Researcher: How does a small protein grip a site that offers both the polar backbone of a strand and a spread of greasy side chains? The target is dihydroneopterin aldolase from Taibaiella, possibly one domain of it, and the binder is an 85-residue minibinder.

Target sequence: MLTVSLAGVRFHAAIGLYPQEAFLLNEIEMQISVSVESGIDTLPLIDYTRLHSIAAASVSEPAALLETVVQRIVTAINLEYPGSKLSVAVRKLNPPMPGTVAHSEVKWES

Starting binder: MKTRFLLKELLDENGDEIRVFLELDEDENKAYAILVIEKDGKPIIIEYEEPADANDPEDVEDAKEIALKFARKIIKQRGIKVIEL

Modeller: Every structure and binding outcome here is computed, not measured. At the start, the binder's fourth strand pairs with the target through backbone hydrogen bonds: Ile45 to target Ser5, Glu47 to target Thr3 and Glu49 to target Met1. The binder's helix lies against the target loop bearing Ile40, Asp41, Leu43 and Leu45.

Researcher: Take each step against the best design so far. How would binding shift if the binder took on Ile45→Ala?

Modeller: It would likely weaken greatly. Ile45 bonds to target Ser5 through its backbone, which alanine could also do, yet the variant has no reliable docked position. Isoleucine's branched side chain favors strand geometry, so it may be holding that backbone in shape.

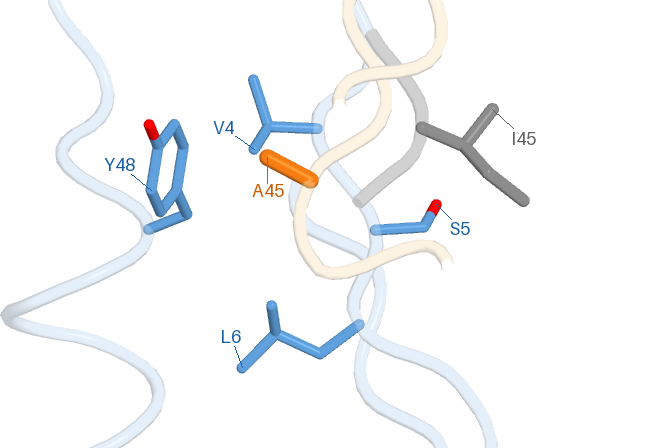
Ile45→Ala laid onto the earlier pose near target Val4, Ser5, Leu6 and Tyr48, with the old side chain gray, the new one orange and target residues blue. Here and below, any dashes link polar atoms that lie close in one sampled model; the description keeps to bonds found in a majority of the models.

Researcher: Assume Glu49→Gly were introduced. Is binding predicted to drop?

Modeller: Yes, it's predicted to drop steeply. Glu49 pairs with target Met1 at the end of the strand, and with glycine the binder cannot be placed with confidence. Added flexibility might fray that end, or the acidic side chain itself may matter.

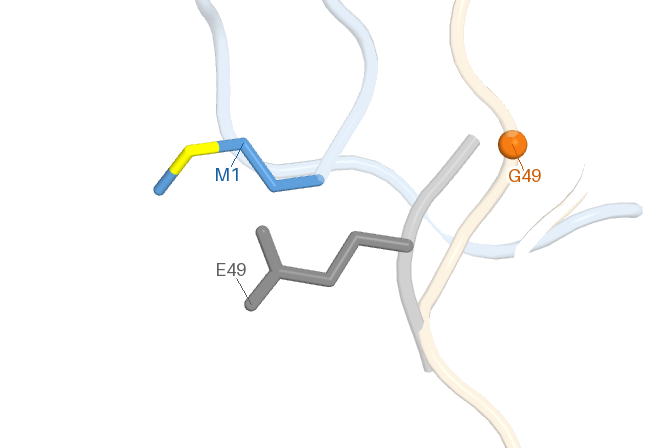
Glu49→Gly laid onto the earlier pose beside target Met1.

Researcher: Is the interaction likely to be reinforced by Pro43→Trp?

Modeller: No, likely undermined. Pro43, early in the pairing strand, only grazes target Ser5, Leu6 and Ala7. Tryptophan offers far more surface, but the docking becomes uncertain, perhaps because its ring is too bulky here.

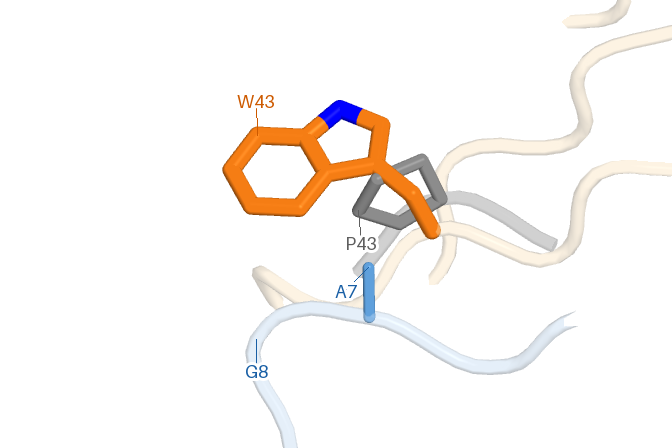
Pro43→Trp near target Ala7 and Gly8.

Researcher: What's the predicted effect of Glu17→Gly?

Modeller: Neutral. The position lies on the binder's second strand, and neither residue makes lasting contact with the target. Glu17 stays.

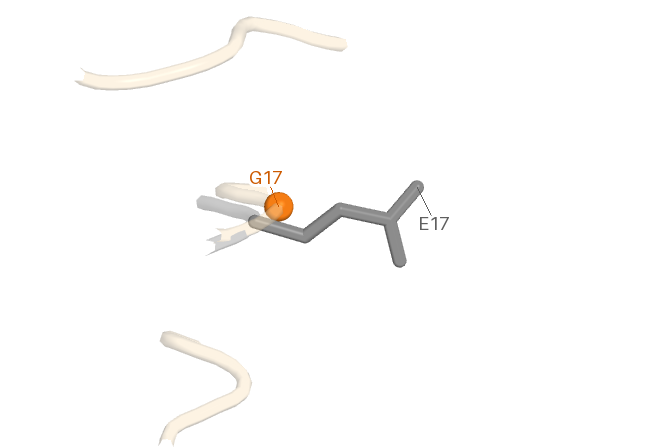
Glu17→Gly, with no target residue close enough to draw.

Researcher: Does Ile45→Phe make this a weaker binder?

Modeller: Yes, a much weaker one, by prediction. The arrangement that bonds Ile45 to target Ser5 gives way to no dependable pose. A smaller and a larger nonpolar residue both fare badly, which suggests that isoleucine's particular shape matters.

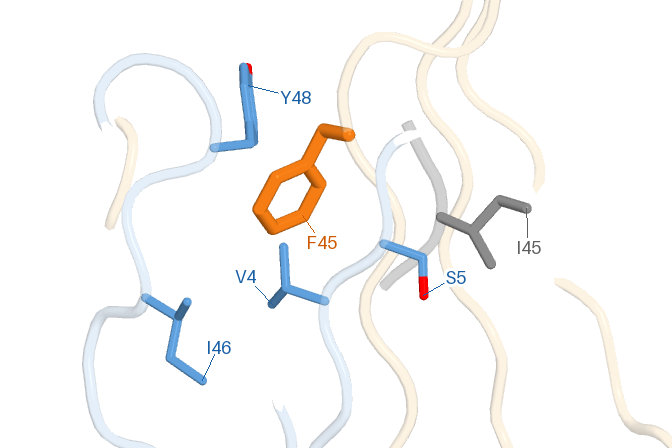
Ile45→Phe laid onto the earlier pose near target Val4, Ser5, Ile46 and Tyr48.

Researcher: How would binding shift with Glu49→His?

Modeller: It would likely weaken. The pairing with target Met1 can no longer be counted on, as the whole placement is in doubt. Histidine lacks glycine's unusual flexibility, so a floppy backbone cannot account for both results.

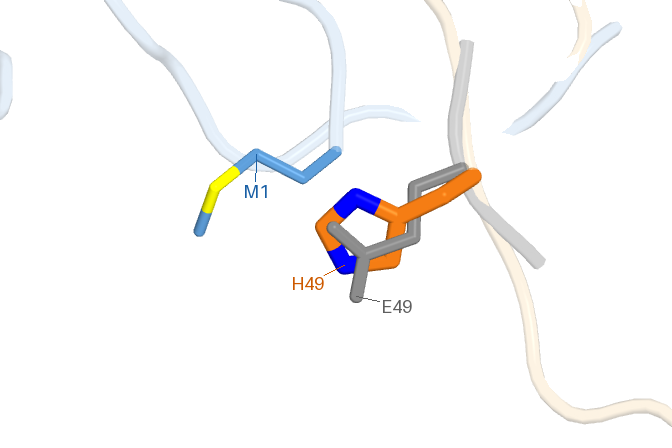
Glu49→His beside target Met1.

Researcher: Suppose Ile46→His were introduced. Is binding predicted to drop?

Modeller: Yes, sharply. Binder Ile46 rests against target Val4 and Tyr48, and histidine leaves no convincing complex. Burying a polar ring against those largely nonpolar side chains is probably costly.

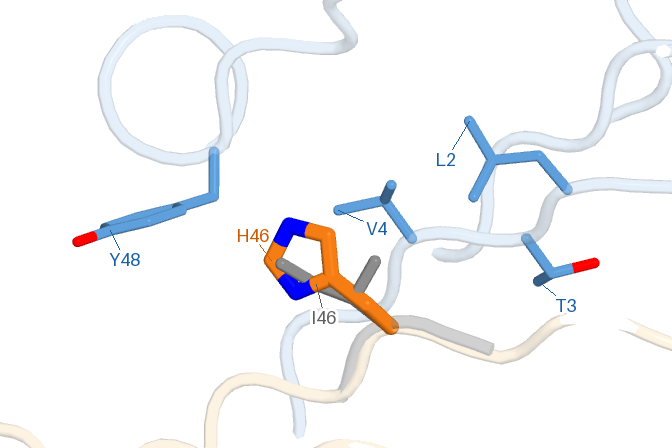
Ile46→His among target Leu2, Thr3, Val4 and Tyr48.

Researcher: Is the interaction likely to be reinforced by Glu47→Lys?

Modeller: No, likely left as is. Lysine keeps both the backbone bond and the packing with target Thr3, while binder Glu49 picks up contact with target Met1. Charge seems to matter little here, perhaps because either long side chain can lie along the threonine. Glu47 is retained.

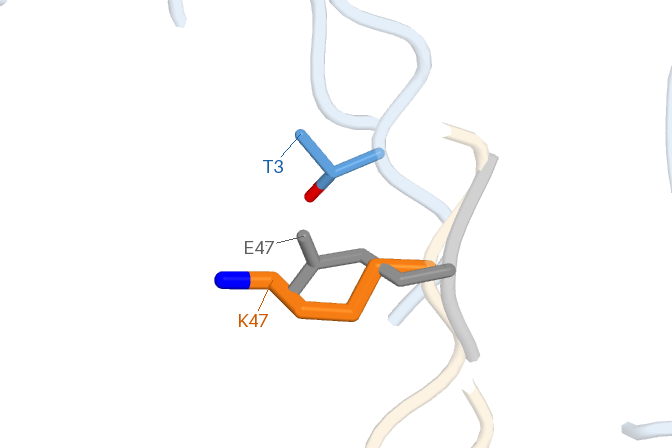
Glu47→Lys beside target Thr3.

Researcher: What's the expected effect of Glu49→Leu?

Modeller: Strongly negative. In place of the pairing with target Met1, there is again no trustworthy pose. Glycine, histidine and leucine all remove a negative charge, which might complement the target's nearby amino terminus. That is a guess, since glutamate's backbone bond doesn't explain the preference.

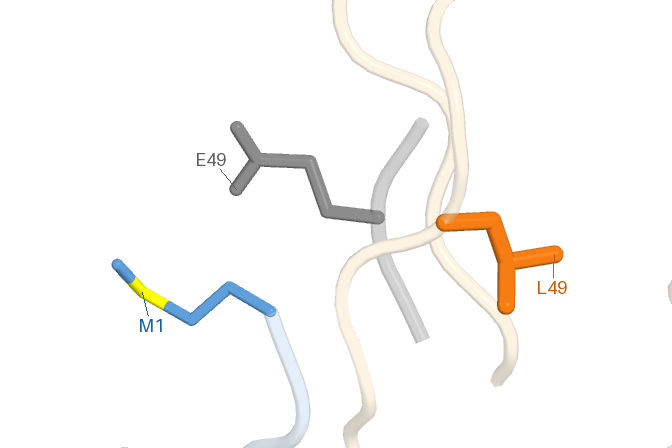
Glu49→Leu laid onto the earlier pose beside target Met1.

Researcher: Might Lys42→Met make this a weaker binder?

Modeller: Not weaker; it's predicted to be much stronger. Lys42, at the start of the pairing strand, merely brushes target Ala7, Gly8 and Arg10. Methionine settles against target Val9 and His52, and binder Pro43 now packs against target Ala7. A flexible, uncharged side chain plausibly suits that patch better than a positive charge near an arginine. This becomes the best design so far.

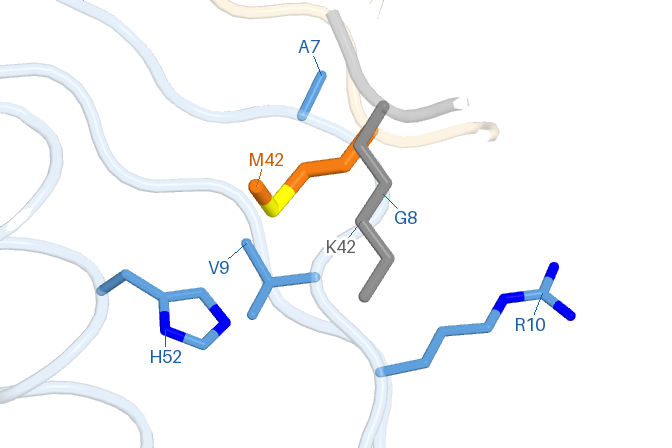
Lys42→Met near target Ala7, Gly8, Val9, Arg10 and His52.

Researcher: How would binding shift if that design took on Tyr48→Asn?

Modeller: It would likely weaken. The binder's Tyr48 lies against target Gly39, Ile40 and Leu43 and hydrogen-bonds to the Ile40 backbone. Asparagine trades all that for a hydrogen bond to target Ser38. Binder Lys69 and Lys73 also lose their packing on Ile40, and Lys69 its salt bridge to target Asp41. The ring appears to help seat this loop against the helix, so it stays.

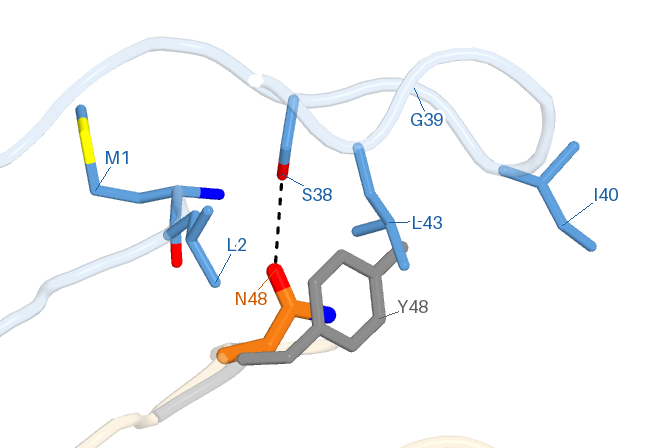
Tyr48→Asn near target Ser38, Gly39, Ile40 and Leu43.

Researcher: Assume Ile66→Val. Is binding predicted to drop?

Modeller: No, it's predicted to stay about level. Ile66, in the helix, only just reaches target Ile40, and the shorter valine has no consistent contact. So marginal a touch apparently contributes little. The substitution isn't kept.

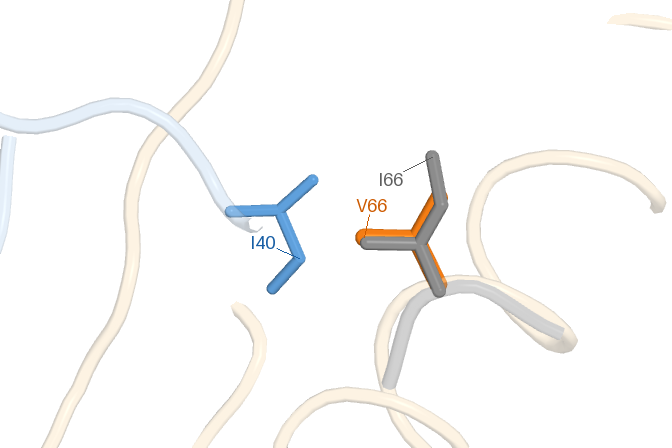
Ile66→Val near target Ile40.

Researcher: Is the interaction likely to be reinforced by Arg78→Gln?

Modeller: Yes, likely reinforced. Arg78, in the helix, packs against target Leu45 and Tyr48 and bonds to the backbone of target Ile46. Glutamine gives up Leu45 but keeps the rest. Binder Gln77 gains a bond to the backbone of target Pro44, and binder Ile66 packs against target Ile40. Meanwhile binder Ile44 loses target Leu6, and binder Lys73 its salt bridge to target Asp41. With such mixed changes the cause is uncertain, but a shorter, neutral hydrogen-bond donor may fit this loop better. Gln78 joins Met42 in the best design so far.

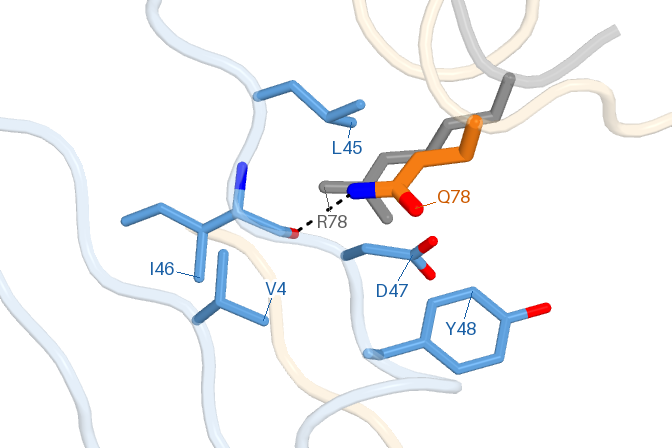
Arg78→Gln near target Leu45, Ile46, Asp47 and Tyr48.

Researcher: What's the predicted effect of Pro43→Asp?

Modeller: Positive. By now Pro43 both packs against target Ala7 and shares a backbone bond with it. Aspartate keeps the bond without the packing, and binder Ile44 regains target Leu6. Removing proline's ring may let the strand settle, though tryptophan's result in the starting design suggests the replacement must also be small or polar. Asp43 is carried forward.

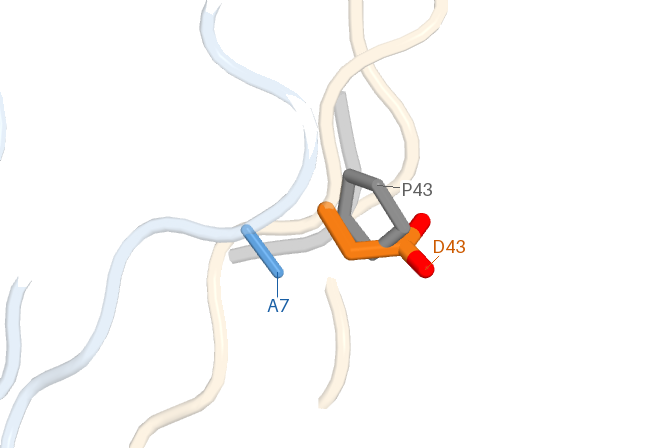
Pro43→Asp beside target Ala7.

Researcher: Would Gln78→Met leave us with a weaker binder?

Modeller: Yes, weaker in the prediction. Methionine still touches target Tyr48, but its side chain cannot donate the hydrogen bond to target Ile46. Binder Gln77 loses its bond to target Pro44, and binder Met42 exchanges contact with target Val9 for target Tyr48. Nonpolar packing alone seems insufficient here.

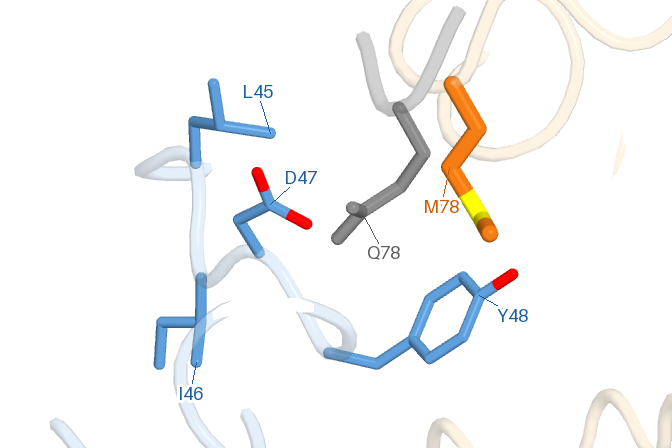
Gln78→Met near target Leu45, Ile46, Asp47 and Tyr48.

Researcher: How would binding shift with Gln78→Lys?

Modeller: It would likely weaken. Lysine keeps the bond to target Ile46 and the contact with target Tyr48, which the binder's Ile46 now touches too, so the contacts don't explain the decline. Since arginine and methionine also trail glutamine, I infer that the position prefers a donor without a charge. Gln78 stays.

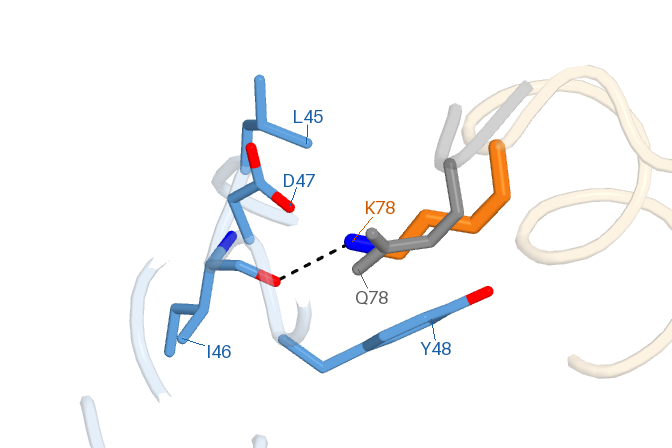
Gln78→Lys near target Leu45, Ile46, Asp47 and Tyr48.

Researcher: If Ile37→Glu were introduced, is binding predicted to drop?

Modeller: No, it should hold roughly level. Ile37, on the binder's third strand, leans on target Tyr48, which glutamate scarcely reaches. That contact seems dispensable, perhaps because binder Ile44 and Gln78 also meet the ring. Ile37 remains.

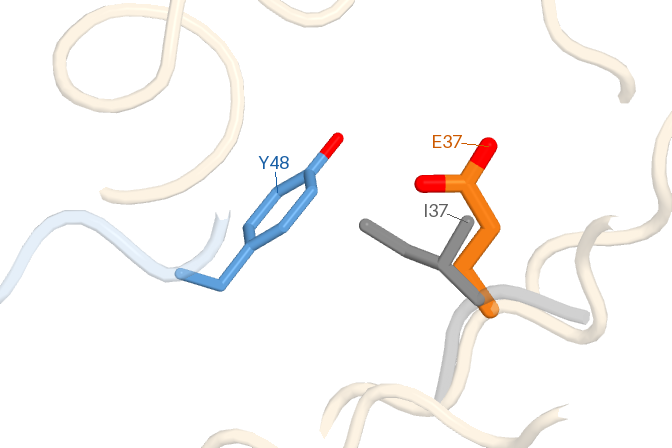
Ile37→Glu beside target Tyr48.

Researcher: Is the interaction likely to be reinforced by Phe70→Tyr?

Modeller: No, likely undermined severely. Either ring reaches from the helix to target Leu2, Ile40 and Leu43. With tyrosine, though, packing is lost between binder Glu47 and target Thr3, binder Tyr48 and target Leu43, and binder Lys69 and target Ile40, while binder Glu49 gains contact with target Met1. The added hydroxyl probably sits poorly in this greasy cluster and displaces its neighbors.

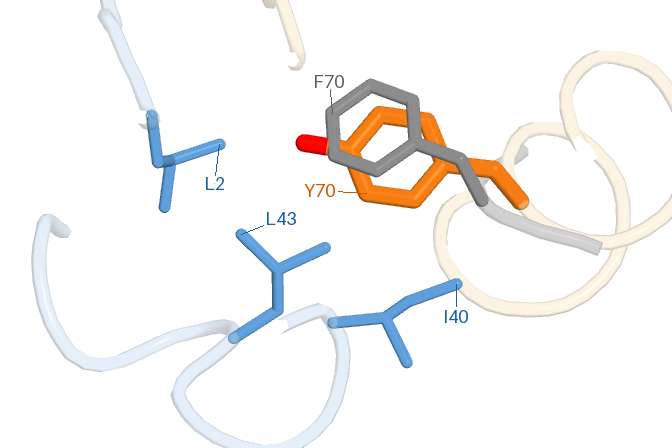
Phe70→Tyr among target Leu2, Ile40 and Leu43.

Researcher: Which design comes out best overall?

Modeller: The one carrying Lys42→Met/Pro43→Asp/Arg78→Gln. Its interface is modelled with confidence, and it is predicted to bind far better than the start.

Final binder: MKTRFLLKELLDENGDEIRVFLELDEDENKAYAILVIEKDGMDIIIEYEEPADANDPEDVEDAKEIALKFARKIIKQQGIKVIEL

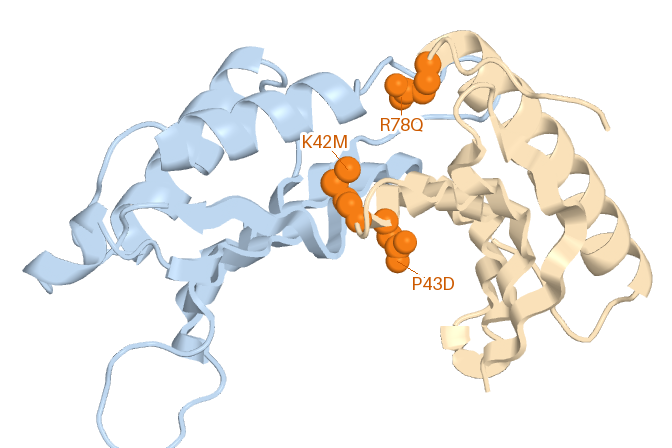
The whole final complex, with the target pale blue, the binder pale orange and the side chains that differ from the start as orange spheres.

Researcher: So what does this target want from a binder?

Modeller: The predictions favor a strand paired along target Met1, Thr3, Ser5 and Ala7. On that binder strand, they favor flexible, nonpolar methionine at 42, reaching target Leu6, Val9 and His52, and small, polar aspartate at 43. Isoleucine is preferred at 45 and 46, and glutamate at 49, even though 45 and 49 bond through their backbones. For the target's loop, they favor binder Tyr48, which both packs and hydrogen-bonds, a purely nonpolar ring at 70, and a neutral donor such as glutamine at 78.

They disfavor bulk at 43, shrinking or enlarging 45, a polar ring at 46, losing the ring at 48 or the acid at 49, a hydroxyl at 70, and a positive or purely nonpolar side chain at 78. Binder positions 17, 37, 47 and 66 tolerate the substitutions tried, with no predicted gain.